Substitutions in a nanobody designed against ribosomal protein bS6

The starting design is a 126-residue nanobody that sits across the beta sheet of its target, small ribosomal subunit protein bS6 from a candidate division WOR-3 bacterium. Nothing here is measured: all structures and binding effects are computational predictions.

Target: MTNHNKYECVIILSEKMSEEEINKINNDLKNIFQNCGANNIVLDKKEKRKFAYPIKKLEYGYYLFYKFESPAETIDKIKESIKHNENILRSYFINYGRD

Starting nanobody: QVQLVESGGGLVQPGGSLRLSCAASGSSFSRLLMGWYRQAPGKQRELVAHIMDFGGTSYADSVKGRFTISRDNAKNTVYLQMNSLKPEDTAVYYCNELEVWLYDGDESRRSGGGSWGQGTQVTVSS

Predicted complex (target, then binder):
Amino acid sequence: MTNHNKYECVIILSEKMSEEEINKINNDLKNIFQNCGANNIVLDKKEKRKFAYPIKKLEYGYYLFYKFESPAETIDKIKESIKHNENILRSYFINYGRD
Amino acid sequence: QVQLVESGGGLVQPGGSLRLSCAASGSSFSRLLMGWYRQAPGKQRELVAHIMDFGGTSYADSVKGRFTISRDNAKNTVYLQMNSLKPEDTAVYYCNELEVWLYDGDESRRSGGGSWGQGTQVTVSS
């Protein structure tokens, strides 16, 4: 049987993005997660935070914290789908374990 | 390599509070993603909370609103403030570098999950 884990994906965006642009990326990411096999997708929080050191000359970024449930293979599919997105400065995937 | 020592566990009543500490050795602490994990008898170790090098925090659903992770990079220390404790929070608590799949541009890597310390026991019972 396929095992589902609780995952978190943290997406870091440029502080220079407008709220409108962030909303578009949010919608795009939720669709990507769903199409790759994620369920119960939630944007848990969005926070603007100062970096410990500049990333691409930026001092701040928007952190989008997504939680979802999926099989482990979904993570690689999501990674491949977003790897060329120039608006994403960095992403992290964290495994919280089984439901 | 960083060495980590957990402390601050104990026996508390339901509804009580404890503050766990995780002292690290090493000059690169401020760049680490750090996590608190717990393991109850007969169960797998599970991630409870994490804190990013840039300060972002996140929590397992079972502890959200009750636990707060923080860090003091000057003291090379990570903390877990645990409030409103429940019997199901009973476990050995461990800190470690957060296990992640990181992507920045076209490069991805897996990190974290190094050697585990002895942990600190938290017991919540009436």

Numbering runs sequentially along each chain, not by an antibody scheme. CDR3 pairs with a target strand, its W101 and Y103 making backbone hydrogen bonds to target F93 and S91. Binder L33, M52 and L102 gather around target Y92, while binder H50 and L98 cover target I94. Framework residues L47 and A60 rest on target Y96, and CDR2 residues 57 to 59 hydrogen-bond to target K45, E8 and K67. Each trial is compared with the parent, meaning the best design so far.

1. The R31K variant is predicted to bind less strongly than the parent. In CDR1, arginine lies against target Y53, whereas lysine finds no lasting partner, probably because an amine suits an aromatic ring less well than a flat guanidinium group. Binder D61 also loses its salt bridge to target K6. R31 stays.

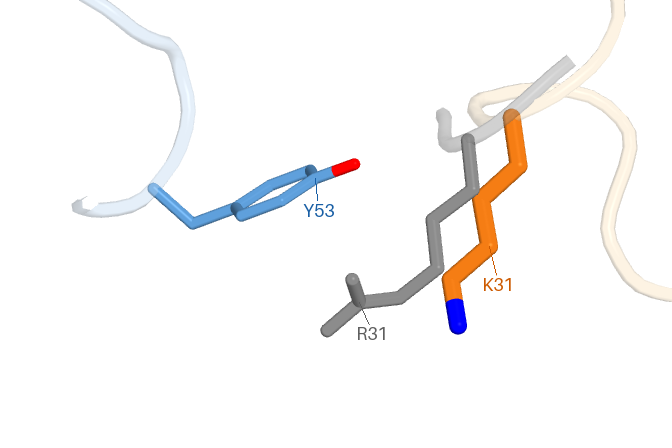
R31K beside target Y53, with the old side chain in gray, the new one in orange and the target in blue. These views use one predicted model apiece and draw its polar contacts as dashes; the discussion ignores those that don't recur across predictions.

2. With M52I, the modelled interaction becomes more favourable. Both side chains at this CDR2 position touch target Y92, but the surroundings shift: binder D53 gains a hydrogen bond to that tyrosine and binder V100 reaches target I94, although binder H50 loses its bond to target E8. A branched, less flexible side chain may seat the loop better. The variant becomes the parent.

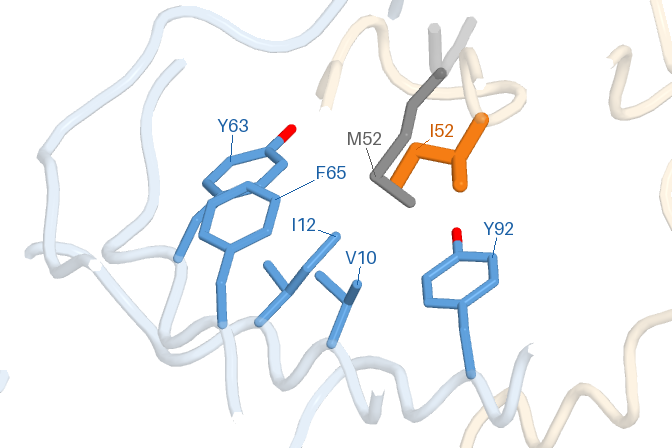
M52I among target V10, I12, Y63, F65 and Y92.

3. Modelling D53L suggests much poorer binding. The CDR2 aspartate hydrogen-bonds to target Y92, which a leucine side chain cannot do. That is a plausible cause, but the variant cannot be placed reliably on the target, so its contacts are unknown. D53 is kept.

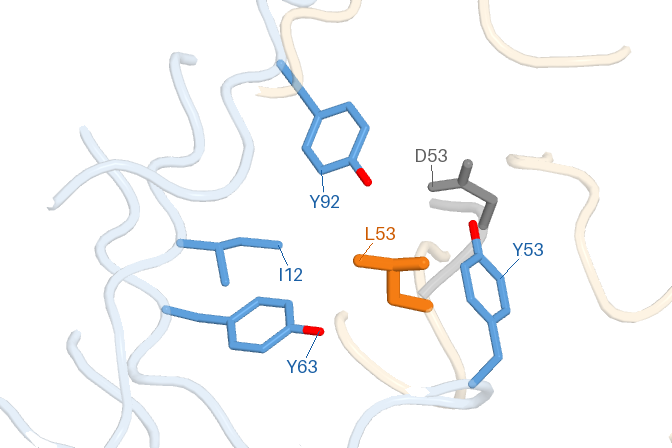
D53L with target I12, Y53, Y63 and Y92.

4. Under G55F, predicted affinity drops sharply. This CDR2 position keeps its backbone hydrogen bond to target R49, but binder T57, Y59 and D61 lose their polar links to target K45 and K67. New CDR3 contacts with target F93 and N95 do not compensate. The added ring may displace the loop, and glycine is retained.

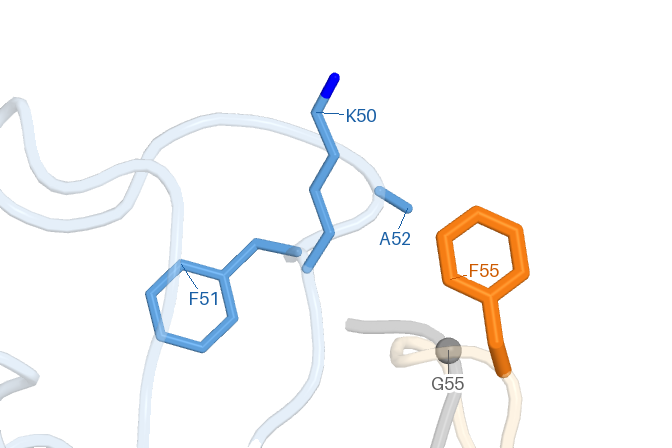
G55F near target K50, F51 and A52.

5. The I52V variant, set against the parent, is computed to be a far weaker binder. Valine still touches target Y92, while target R90 trades a hydrogen bond with the backbone of binder D104 for a salt bridge with binder D53. Being a carbon shorter, valine may underfill the site, though the contacts hardly explain so large a loss. The parent stands.

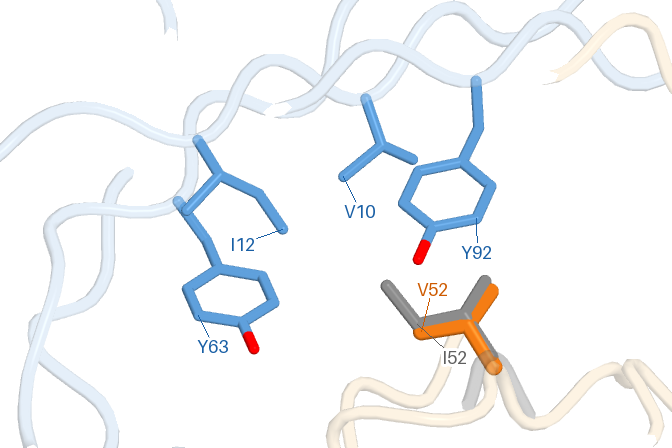
I52V with target V10, I12, Y63 and Y92.

6. In the predictions, W101Q seems to bind about as strongly as the parent. The CDR3 tryptophan lies against target K79 and F93. Glutamine gives up that packing but hydrogen-bonds to K79, as does binder S108, and the backbone pairing with F93 survives. The main chain may matter more here than the ring. With no clear gain, W101 stays.

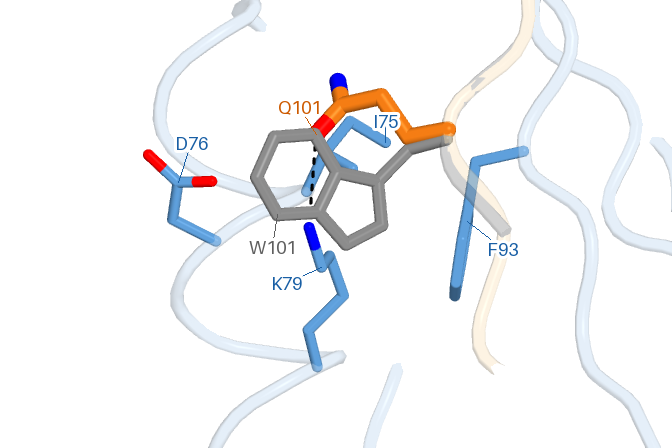
W101Q with target I75, D76, K79 and F93.

7. Under L98Y/L102R, the interaction is predicted to be strongly disfavoured. In the parent, these CDR3 leucines cover target I94 and Y92, respectively, and the variant has no dependable binding geometry. A bulkier ring or a positive charge near target R90 could upset that hydrophobic patch, but neither substitution can be singled out. Both are dropped.

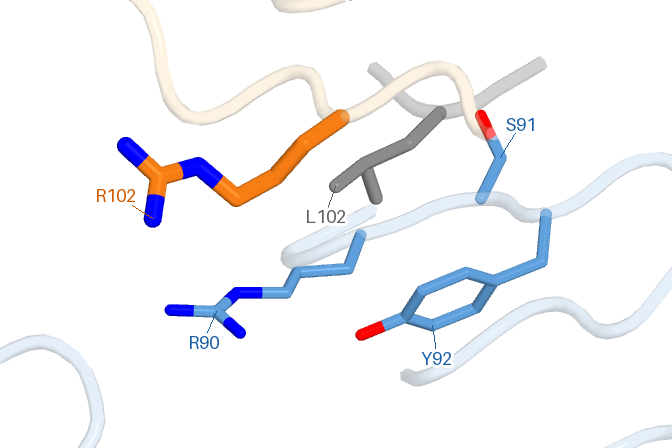
L102R beside target R90, S91 and Y92.

8. Calculations on G56Q/E99M point to much poorer binding. G56 in CDR2 only grazes target R49 and Y63, and E99 in CDR3 only brushes target residues 93 to 95. The variant's placement is uncertain, so contacts offer no explanation. Either original residue might support its loop's shape, and both are kept.

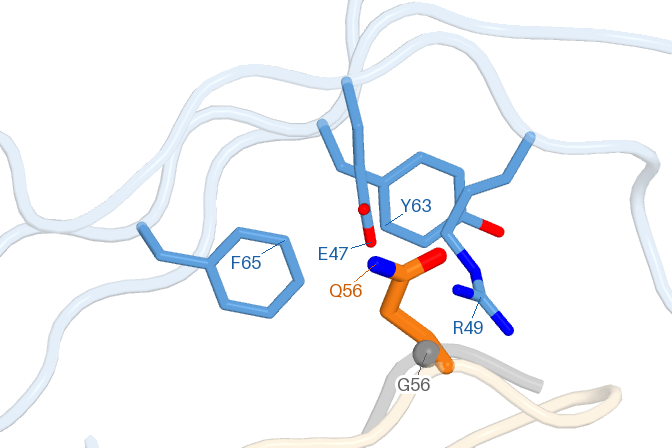
G56Q, with the variant laid onto the parent's pose, near target E47, R49, Y63 and F65.

9. With I52L/L98S, computed affinity goes down. Leucine 52 touches target V10 as well as Y92, but serine 98 largely loses the packing on target I94. Binder L33 also moves from target Y92 to I94, and binder F54 leaves target F51. Shrinking residue 98 is a reasonable suspect, although this pair alone cannot separate the effects. The variant is not taken forward.

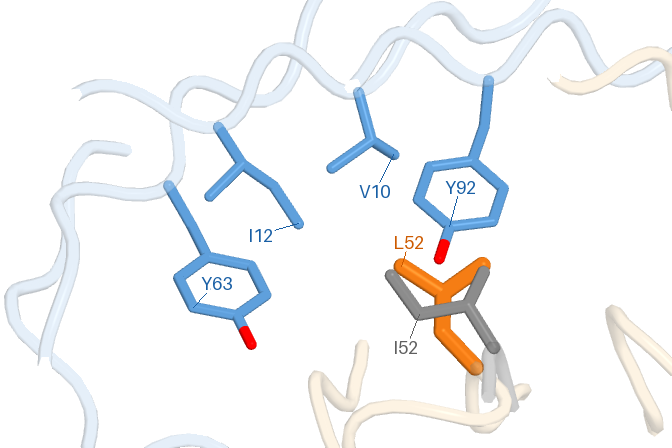
I52L among target V10, I12, Y63 and Y92.

10. The L102E variant is predicted to be equivalent to the parent as a binder. Glutamate still rests on target Y92, presumably through its methylene groups, and binder H50 regains its hydrogen bond to target E8. This CDR3 position apparently tolerates a negative charge, perhaps because target R90 is close. L102 remains.

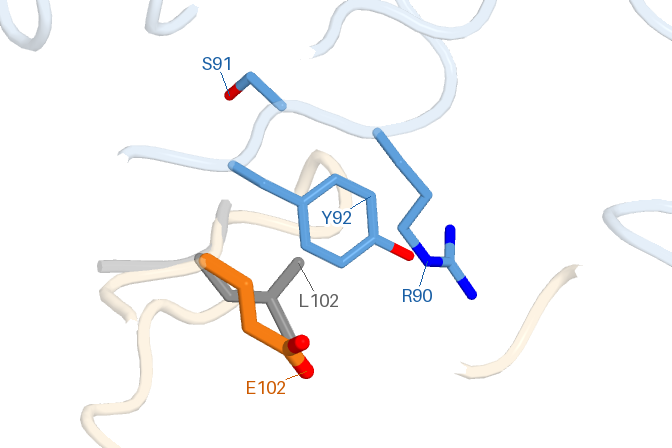
L102E beside target R90, S91 and Y92.

11. I52Q is expected to bind less strongly than the parent. Where isoleucine packs against target Y92, glutamine only skims Y92 and F65. Binder D53 loses its hydrogen bond to Y92, and binder F54 shifts from target Y53 to R49 and Y63. A polar amide seems poorly matched to this nonpolar site, and the substitution is discarded.

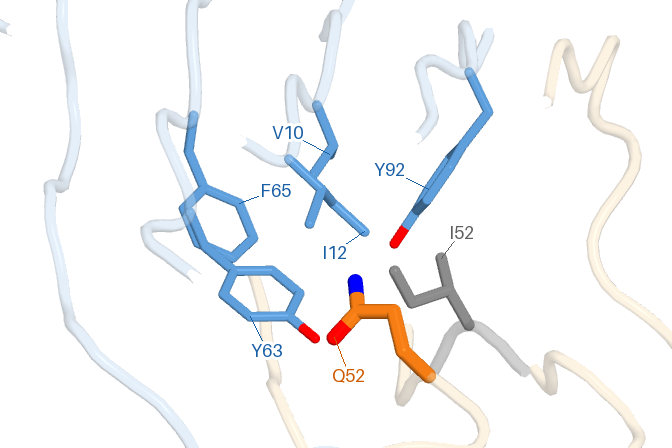
I52Q among target V10, I12, Y63, F65 and Y92.

12. Under H50I/Y103T, the computed interaction is favoured. In CDR2, isoleucine 50 keeps the contact with target I94 but gives up histidine's contacts with Y96. In CDR3, threonine 103 loses tyrosine's hold on target K83, keeps the backbone pairing with S91 and adds hydrogen bonds to that serine. Binder V100 also reaches target F93, and binder D104 forms a salt bridge with target R90. Both new residues are beta-branched and so suit extended backbones, but their contributions are not separable. Both enter the parent.

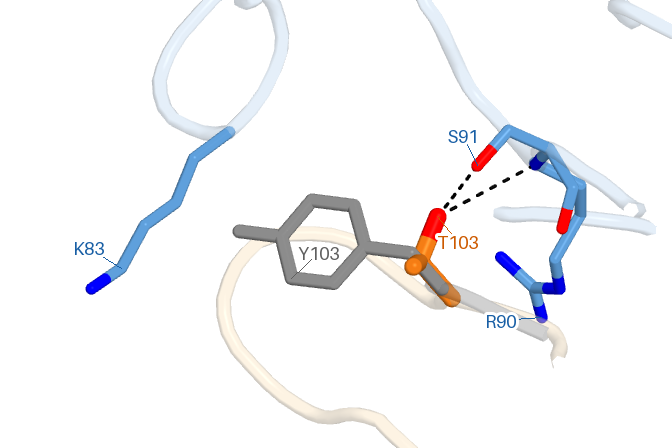
Y103T with target K83, R90 and S91.

13. Modelling G55N/D106A suggests far poorer binding. Asparagine 55 keeps the backbone bond to target R49 and also leans on it, while alanine 106 in CDR3 loses aspartate's hydrogen bond to target H84. Binder R31 and F54 both leave target Y53, and F54 loses its backbone pairing with target A52. As with G55F, replacing glycine may disturb CDR2, though D106A could contribute. Neither is kept.

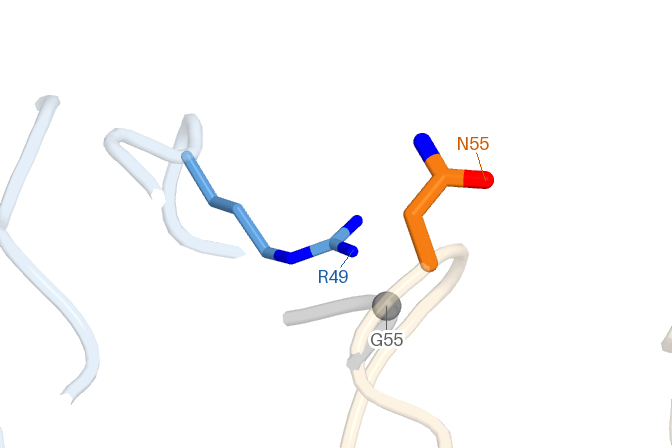
G55N beside target R49, with the old binder laid onto the new pose.

14. Under G55N/Y59K, predicted affinity falls steeply. The parent's backbone at these CDR2 positions bonds to target R49 and K67, and the variant yields no trustworthy complex to compare. Glycine 55 is again replaced, but a lysine near target K67 might also be repelled. The parent is unchanged.

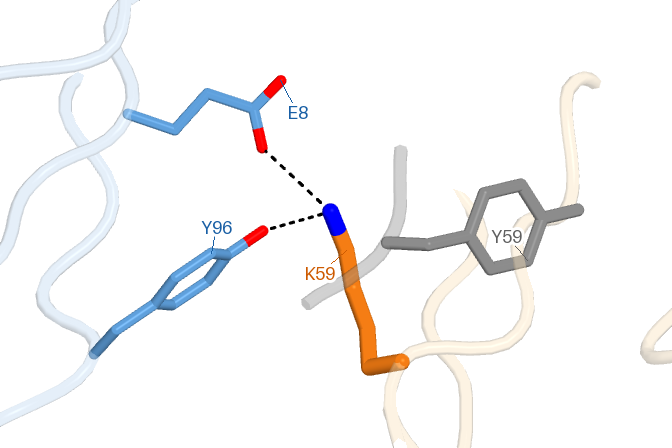
Y59K with target E8 and Y96.

15. The I52L variant, set against the parent, is a stronger predicted binder. Isoleucine touches target Y63 and Y92, whereas leucine touches V10 and Y92, and the backbone of binder G55 switches from target R49 to Y63. Leucine branches farther from the backbone, which may fit the site better. This points toward L98S as the problem in trial 9, although the parent has changed since then. L52 is carried forward.

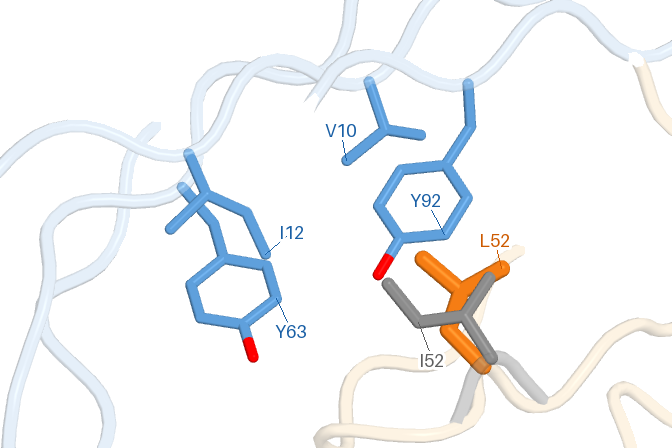
I52L with target V10, I12, Y63 and Y92.

16. T103L appears, as modelled, to bind about as strongly as the parent. Leucine loses threonine's extra hydrogen bonds to target S91 but keeps the backbone pairing and settles against target K79, I82 and K83. Nonpolar packing may roughly repay the lost polar contacts. T103 stays.

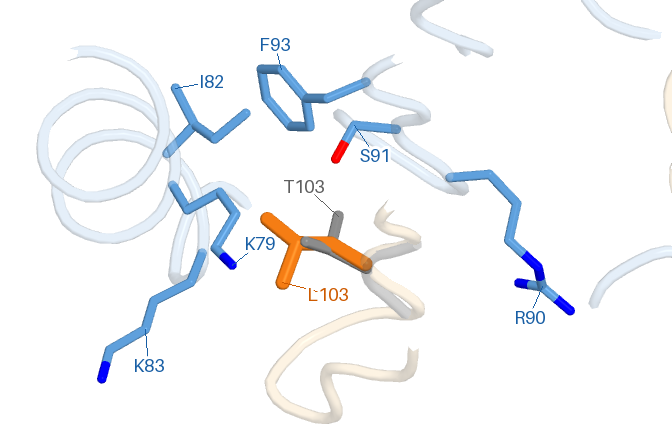
T103L with target K79, I82, K83, R90, S91 and F93.

17. Under W101T/T103L, the interaction is predicted to be essentially unaffected. Threonine 101 still touches target K79 but lacks tryptophan's packing on F93, and leucine 103 meets target I82 and K83. Both backbone pairings persist, and binder E99 adds one with target N95. This again suggests that the strand pairing accepts varied side chains. Neither substitution is adopted.

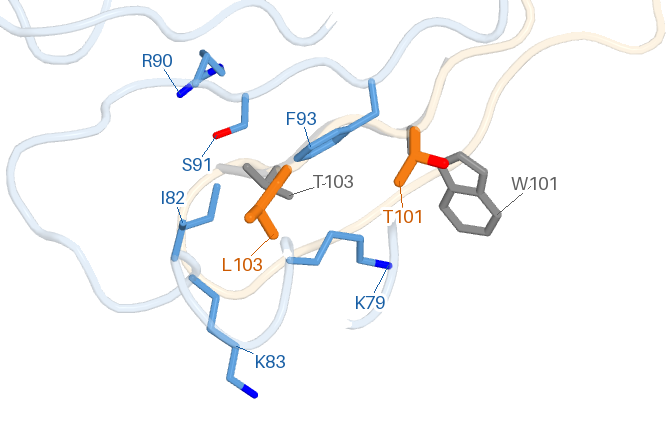
W101T/T103L with target K79, I82, K83, R90, S91 and F93.

The best design overall comes from trial 15 and carries H50I/M52L/Y103T relative to the start. It is predicted to bind far better than the starting nanobody, and its interface is modelled with confidence.

Final nanobody: QVQLVESGGGLVQPGGSLRLSCAASGSSFSRLLMGWYRQAPGKQRELVAIILDFGGTSYADSVKGRFTISRDNAKNTVYLQMNSLKPEDTAVYYCNELEVWLTDGDESRRSGGGSWGQGTQVTVSS

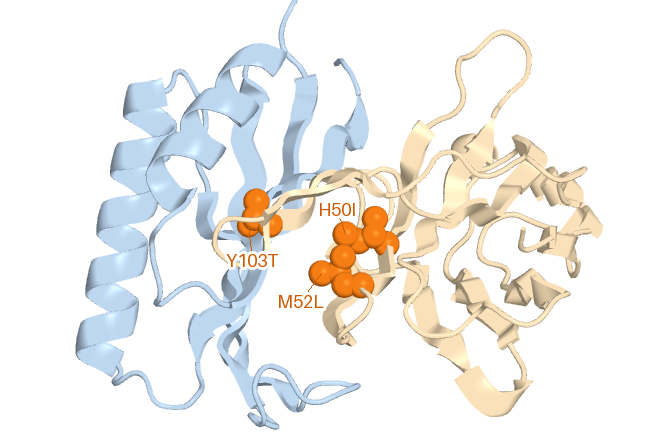
The final complex, with the target in pale blue, the binder in pale orange and the side chains that differ from the start as orange spheres.

For this target, the predictions favour hydrophobic cover over Y92 and I94, supplied by binder L33, I50, L52, L98, V100 and L102. Position 52 is particular about shape: leucine, which also reaches target V10, improves on isoleucine, which in turn beats methionine, glutamine and valine. Position 102 also accepts glutamate, while leucine remains the safest choice at 98, where replacements appear only in pairs.

They also favour CDR3 backbone pairing with target S91 and F93, with freedom in the side chains: tryptophan, glutamine or threonine at binder 101, and threonine or leucine at 103. Around that core, they favour binder R31 against target Y53, binder D53 bonded to target Y92, and glycine at binder 55. The changes to avoid are a smaller or polar residue at 52, lysine at 31, leucine at 53 and added bulk at 55, with a less certain warning against replacing G56.